Refining a nanobody against a bacterial response regulator

The target is a bacterial response regulator transcription factor, possibly just one domain of the full protein. The binder is a nanobody of 117 residues.

Target sequence: MDSNPVSNPRILVVLEDDSLFAILSYKLERQGFQVSRASDGIQALERMEQQYFELLLIDILIQKLDGFQVMREIQQREQVQEPGAMVVISAREDEDDILSAFRLGCVDYVTIPFSINVLIARLYNALKHVQHSPVRTG

Starting nanobody: QVQLVESGGGLVQSGDSLRLSCTASGRTSDIDAIGWYRQAPGKRRELVADIPGEGETYYADSVKGRFTISRDNTKDTVYLQMNSLKPEDTAVYYCNAFILSTMTHYWGKGTQVTVSS

A model of the two together, with the target as the first chain:
């Protein structure tokens, strides 16, 4: 049961691995998400300039602009529509990397490899934070 | 471990058809998705089609309606039927098996498909 007041929440998935994306996209669509993809950091920023996403799911290890650079650019570029929440998935598991992602505003960090069912649960948790803590912007 | 052997590539003319096959051996029960990637010169390797263990078959937008993937589970063989081939389909085609729990890809050696105009 989808309890989100936004029917069919929009998620931008920033992953280079086509096979992982295909599986994840299928499962997220079954959960009611509207899934968009970016395969590199520049494309991720372009997508976020074009529309608002309730969730950003982003790997650090992506081409052109890495995930840290993307998250930094979201904060700096006025034309980018900041997502409702950011969740990182990455093979980078060093404490410094994880702490840096949180300082840049992600709400969760999931290391690769991961359970898809656990990831989906974490995405719902991230979505609840957005819905229960409305954005306060001027 | 998974081993993949492809066959069926070749040189054809625009509008022709080809059928690729891939036979998987080893620990094939662990495979979460099996199918085909392709790589044209100077381009990244991209997923063309696959059959997941759960869910629907996947097709890249550029091949929908022209390519059909199918599986013969009795022989652990996956087929890619490629119809209405275009010069932009020219690439090395790789069989790929993906294991989700480890995020691991196994690759065949690849088979060349060349489509002349």
């Amino acid at each position: 049961m989808d309890s989100n007041p936004v029917s069919n929440p929009r998620i931008l998935v920033v992953l280079e691995d086509d096979s992982l994306f295909a599986i994840l996209s299928y499962k997220l669509e079954r959960q009611g998400f509207q899934v968009s993809r970016a395969s590199d950091g520049i494309q991720a920023l372009e997508r976020m300039e074009q529309q608002y996403f309730e969730l950003l799911l982003i790997d650090i290890l992506i081409q052109k602009l890495d995930g840290f650079q993307v998250m930094r650019e979201i904060q700096q570029r006025e034309q980018v529509q900041e997502p409702g929440a950011m969740v990182v998935i990455s093979a980078r598991e060093d404490e410094d990397d994880i702490l840096s992602a949180f300082r840049l505003g992600c709400v969760d960090y999931v290391t690769i490899p991961f359970s898809i069912n656990v990831l989906i649960a974490r995405l719902y948790n991230a979505l609840k934070h957005v819905q229960h803590s409305p954005v306060r912007t001027g | 471990q998974v081993q993949l052997v492809e066959s069926g590539g070749g040189l054809v003319q625009s509008g022709d058809s080809l059928r690729l096959s891939c036979t998987a051996s080893g620990r094939t029960s662990d495979i979460d998705a099996i199918g085909w990637y392709r790589q044209a010169p100077g381009k990244r390797r991209e997923l063309v089609a696959d059959i997941p263990g759960e869910g629907e078959t996947y097709y890249a937008d550029s091949v929908k309606g022209r390519f059909t993937i199918s599986r013969d589970n009795t022989k652990d063989t996956v087929y890619l039927q490629m119809n209405s081939l275009k010069p932009e389909d020219t690439a090395v085609y790789y069989c790929n098996a993906f294991i989700l729990s480890t995020m691991t890809h196994y690759w065949g050696k690849g088979t060349q498909v060349t489509v002349s105009s």

The site centres on a target helix carrying Asp18, Ser19, Leu20, Ala22, Ile23 and Tyr26. Beside it lie Asp17 and a hydrophobic stretch made of Ile112, Pro113, Phe114 and Ile116. The nanobody starts with its framework against Asp18 and Ser19, its CDR2 loop further along the helix, and its CDR3 loop spanning the helix and the hydrophobic stretch. Numbering is sequential along each chain and follows no antibody scheme.

Every structure and binding effect described here is predicted by a model, and none is a laboratory result. Each variant makes one swap in the nanobody and is compared with the current lead, the best design up to that point.

Variant 1. Leu100Phe, in CDR3, is predicted to be harmful. The leucine rests on the target's Ile116, and the larger ring reaches target Leu20 and Phe114 as well. However, the binder's His105 stops packing against target Asp17, so the added bulk may unsettle the rest of the loop. The starting design remains the lead.

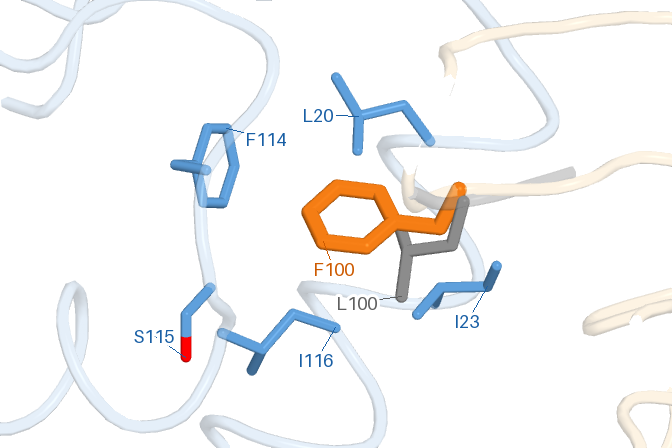
Leu100Phe near target Leu20, Phe114 and Ile116, with the old side chain gray, the new one orange and target residues blue. The close-ups each come from a single predicted structure, whose polar contacts are dashed; the text follows the consensus of the predictions, so the two can differ.

Variant 2. His105Gln, also in CDR3, underperforms badly in silico and is dropped. The histidine packs against the target's Asp17 and hydrogen-bonds to it. With glutamine, the model cannot place the nanobody with confidence. Glutamine can also donate hydrogen bonds, so the shape of the histidine ring may matter along with its polarity.

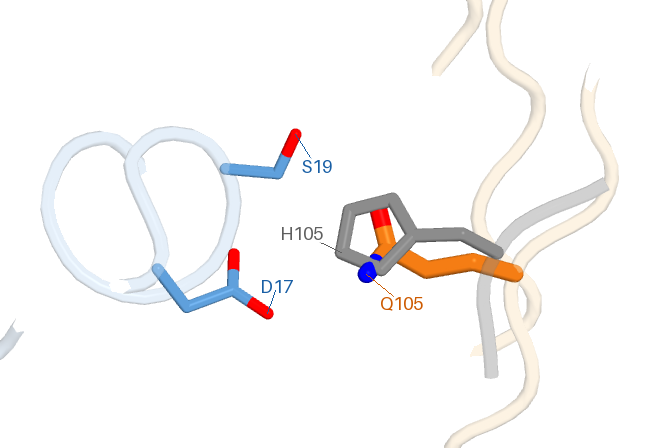
His105Gln, overlaid on the earlier design's pose, with target Asp17 and Ser19.

Variant 3. Asp50Lys, in CDR2, is predicted to be very harmful and is not kept. The aspartate only grazes the target's Ser19, whereas lysine packs on it and forms a hydrogen bond. The binder's Glu54 also gains contact with target Tyr26. But framework Tyr37 loses its packing on target Asp18 and its hydrogen bonds to Ser19, which suggests that the long lysine displaces a better partner.

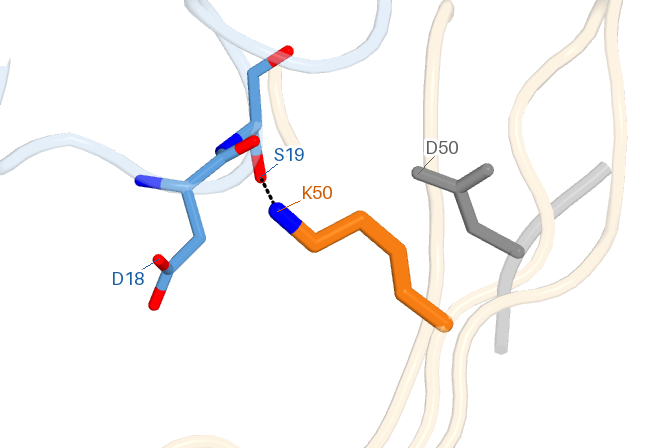
Asp50Lys beside target Asp18 and Ser19.

Variant 4. Glu56Asp, in CDR2, makes no real difference in silico, and the lead is unchanged. Glutamate lies against the target's Tyr26, while the shorter aspartate, with the same charge, scarcely reaches it. That packing seems to contribute little in this design.

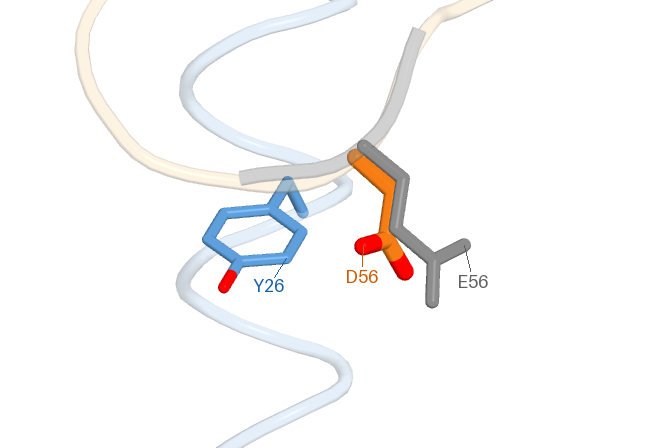
Glu56Asp next to target Tyr26.

Variant 5. With Pro52Phe, in CDR2, the nanobody outperforms the starting design in silico and becomes the current lead. Proline has no stable contact with the target, but phenylalanine settles against target Ile23 and Tyr26, an aliphatic and aromatic pair well suited to a nonpolar ring. The salt bridge from binder Glu54 to target Lys27 disappears, as does a close approach of like charges between binder Arg44 and target Arg37. Covering the hydrophobic patch probably outweighs the lost salt bridge.

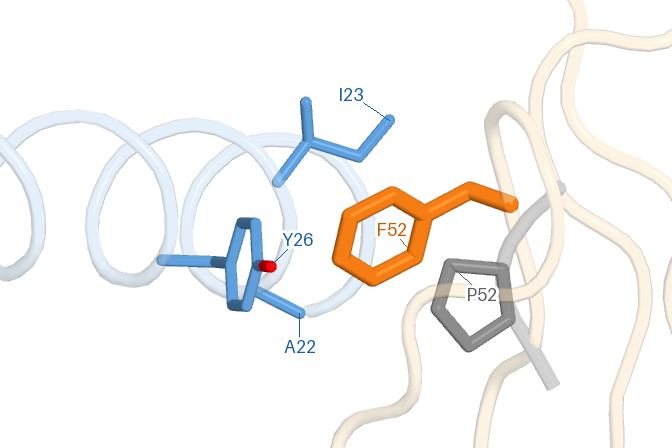
Pro52Phe with target Ala22, Ile23 and Tyr26.

Variant 6. Ala33Ser, in CDR1, is predicted to be helpful and joins Phe52 in the current lead. Both alanine and serine merely brush the target's Ile23. The side chain stays small and gains a hydroxyl, but the contacts do not explain the improvement.

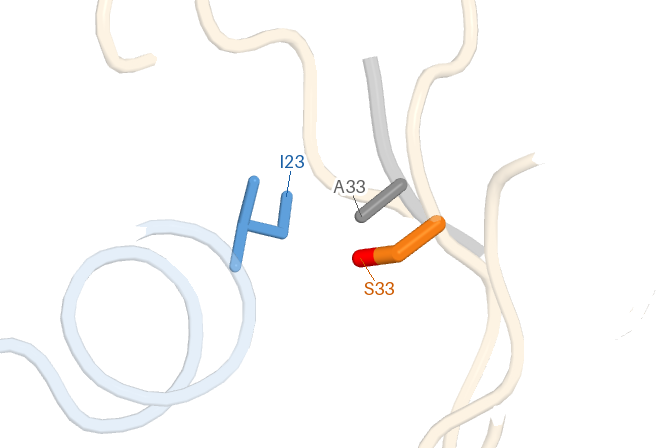
Ala33Ser near target Ile23.

Variant 7. Ser33Met underperforms the current lead by a wide margin in silico, so serine stays. Methionine reaches much further and packs on the target's Ser19 and Ile23, while the binder's Phe98 loses its hold on Ile23. The long side chain appears to intrude on space that CDR3 already uses well. As with Lys50, a new contact comes at a neighbour's expense.

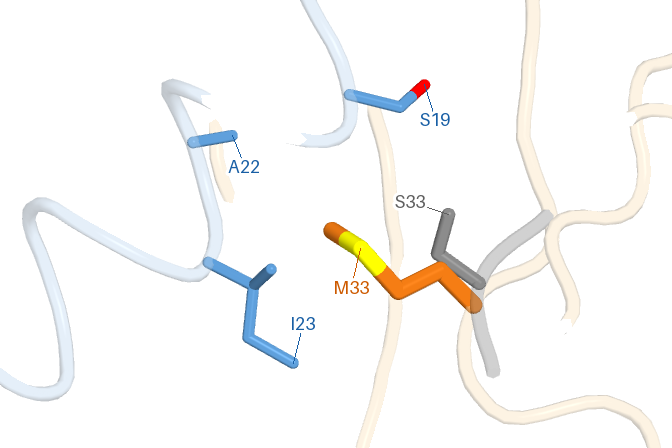
Ser33Met with target Ser19, Ala22 and Ile23.

Variant 8. Met103Thr, in CDR3, is predicted to be helpful and is carried forward with Ser33 and Phe52. In the current lead, methionine lies across the target's Asp17, Leu20 and Ile112. Threonine keeps only Ile112, yet its neighbours gain: binder Leu100 now packs on target Ile23 and Phe114, and binder Ser101 forms a backbone-to-backbone hydrogen bond with Phe114. The shorter residue probably lets the loop sit closer, so a swap has to be judged by its effect on the whole loop.

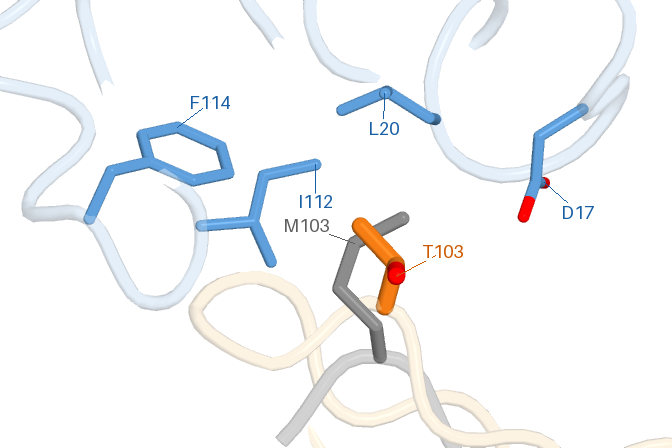
Met103Thr among target Asp17, Leu20, Ile112 and Phe114.

Variant 9. For His105Val, the predicted harm is severe, and histidine is retained. Valine's nonpolar side chain cannot replace the hydrogen bond to the target's Asp17, and no reliable model of the complex emerges. With both a polar and a nonpolar replacement faring so poorly, histidine looks like a specific anchor.

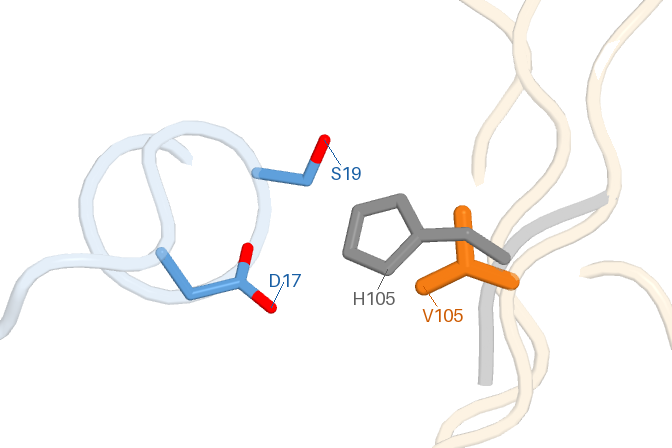
His105Val, overlaid on the earlier design's pose, with target Asp17 and Ser19.

Variant 10. Tyr58Phe, in CDR2, is predicted to be harmless but brings no gain, so it is not adopted. Either ring packs on the target's Ala22. The contact evidently relies on the ring, and the hydroxyl seems dispensable.

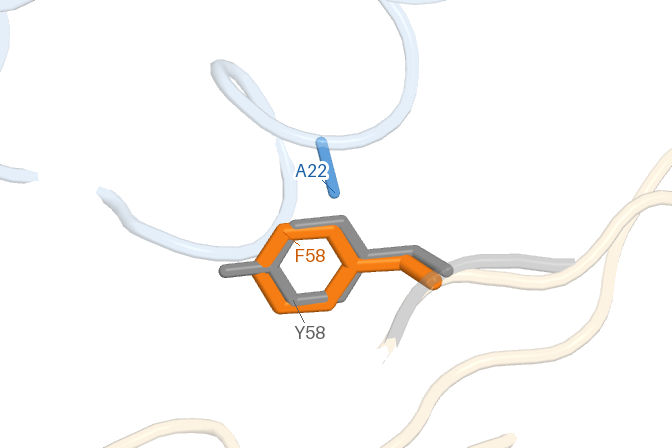
Tyr58Phe against target Ala22.

Variant 11. Thr102Glu, in CDR3, underperforms in silico and is set aside. Both residues sit at the fringe of the target's Ile112 and Pro113, which offer no partner for a negative charge. Elsewhere, a hydrogen bond that the current lead makes from binder Glu56 to target Tyr26 is lost. A charge beside a nonpolar surface may be costly, though the nearly unchanged local contacts leave the cause uncertain.

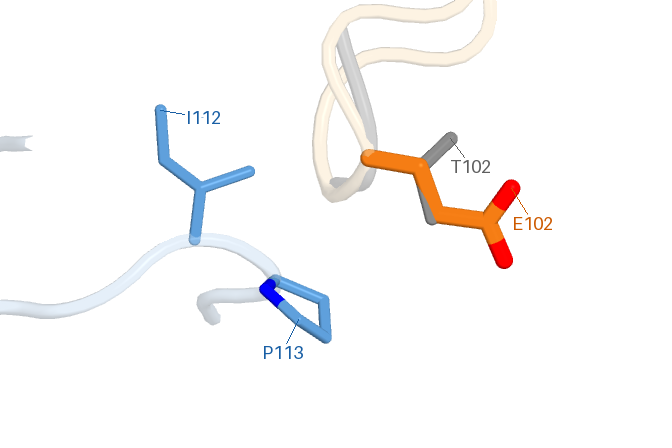
Thr102Glu near target Ile112 and Pro113.

Variant 12. Ser101Asp, one position earlier in CDR3, performs on a par with the current lead in silico, and serine stays. The hydrogen bond to the target's Phe114 survives. Because it joins backbone to backbone, it need not depend on the side chain, which may be why a charge is tolerated here.

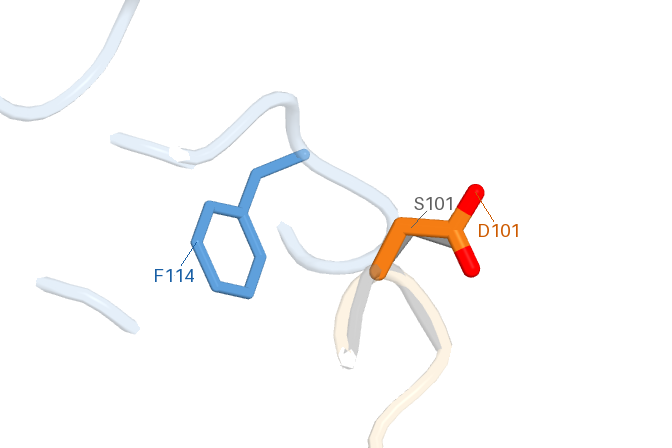
Ser101Asp beside target Phe114.

Variant 13. The predicted effect of Asp50Ser is neutral, leaving the lead as it is. Aspartate lightly touches the target's Ser19 and Ala22, and serine only Ala22. Read alongside the lysine variant, this suggests that the negative charge is unnecessary and that the position needs something short enough to leave binder Tyr37 undisturbed.

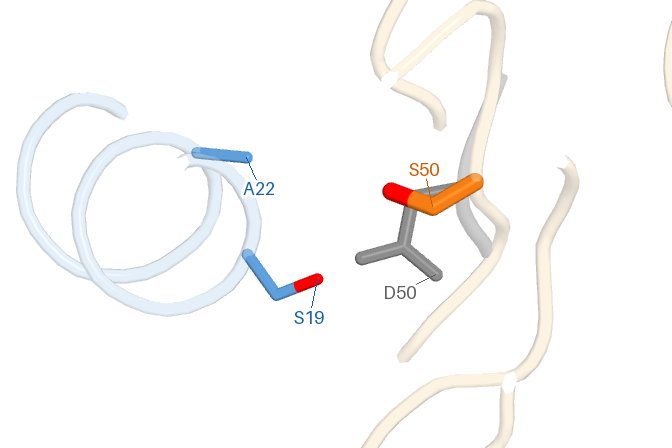
Asp50Ser with target Ser19 and Ala22.

Variant 14. Tyr58Trp neither outperforms nor underperforms the current lead in silico, and is not taken up. The larger ring packs on the target's Ala22 just as tyrosine does, without finding another firm partner. All the aromatic residues tried here appear interchangeable.

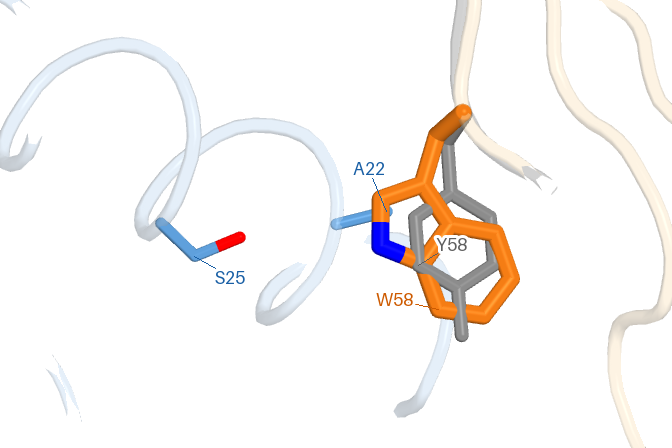
Tyr58Trp near target Ala22 and Ser25.

Variant 15. Thr103Ser is predicted to be harmful, so threonine is kept. Removing the methyl group ends the packing on the target's Ile112 and leaves only glancing contact with it and with Asp17, Leu20 and Phe114. The salt bridge between binder Arg44 and target Asp18 also goes. This position seems to have a best size: methionine crowds the loop, serine is too small to pack, and threonine fits.

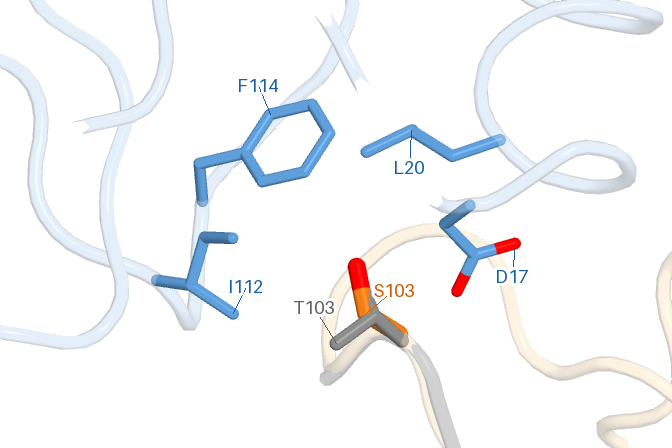
Thr103Ser among target Asp17, Leu20, Ile112 and Phe114.

Variant 16. Phe52Pro, which restores the original residue, underperforms in silico, and phenylalanine remains. Proline gives up the packing on the target's Ile23 and Tyr26, and binder Glu56 loses its hydrogen bond to Tyr26. The ring's predicted benefit therefore holds with Ser33 and Thr103 in place.

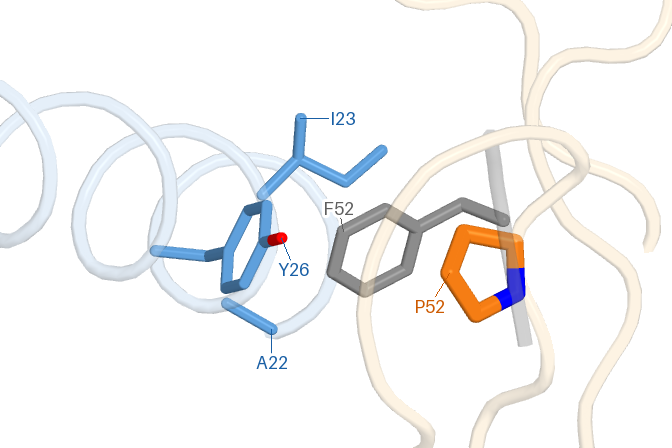
Phe52Pro with target Ala22, Ile23 and Tyr26.

Variant 17. Phe98Tyr, in CDR3, is predicted to be harmless without improving on the current lead, and is left out. Tyrosine preserves the packing on the target's Ser19, Leu20 and Ile23, and adds packing and a hydrogen bond to Asp17. Meanwhile, the bond from binder Glu56 to target Tyr26 is lost. These changes may cancel, or the new bond may only repay the cost of taking a hydroxyl out of water.

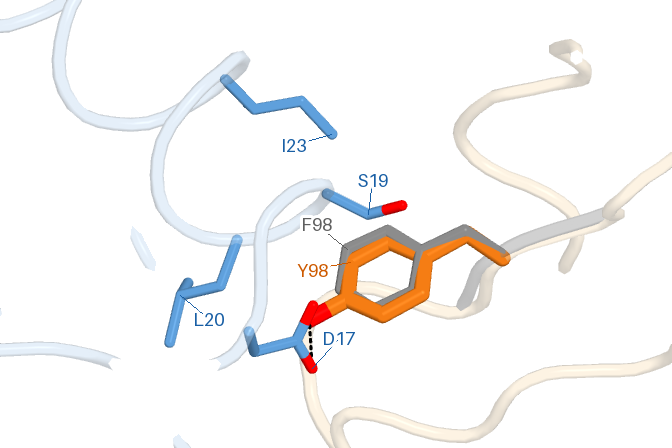
Phe98Tyr with target Asp17, Ser19, Leu20 and Ile23.

The best design overall combines Ala33Ser, Pro52Phe and Met103Thr. It far outperforms the starting nanobody in silico, and its interface is modelled with confidence.

Final nanobody: QVQLVESGGGLVQSGDSLRLSCTASGRTSDIDSIGWYRQAPGKRRELVADIFGEGETYYADSVKGRFTISRDNTKDTVYLQMNSLKPEDTAVYYCNAFILSTTTHYWGKGTQVTVSS

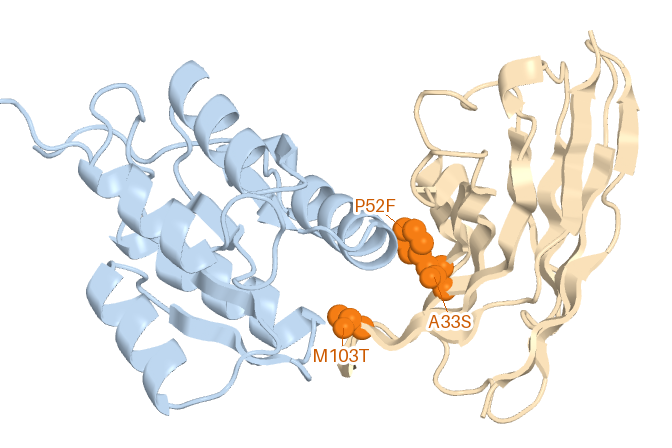
The whole final complex, with the target pale blue, the binder pale orange and the side chains that differ from the start as orange spheres.

For this target, the predictions favor polar anchors at one end of the helix and well-fitted nonpolar packing along it and beside it. Binder His105 should keep its hydrogen bond to target Asp17. Framework Tyr37, Arg44 and Leu47 hold the target's Asp18 and Ser19 through hydrogen bonds, a salt bridge and packing, although none of them is swapped directly.

Along the helix, the predictions favor phenylalanine at binder position 52 against target Ile23 and Tyr26, phenylalanine or tyrosine at 98 over Ser19, Leu20 and Ile23, and an aromatic ring at 58 on Ala22. At the target's hydrophobic stretch, they favor binder Leu100 against Phe114 and Ile116, and the compact Thr103 against Ile112, with the backbone of residue 101 bonded to Phe114. Binder positions 33 and 50 do best with short side chains: serine at 33, and aspartate or serine at 50.

The swaps to avoid are those that replace His105, put long side chains at 33 or 50, enlarge Leu100 to phenylalanine, shrink Thr103 to serine, remove the ring at 52 or place glutamate at 102. In these models, extra contact is most promising where it covers unused target surface and leaves the binder's main anchors in place.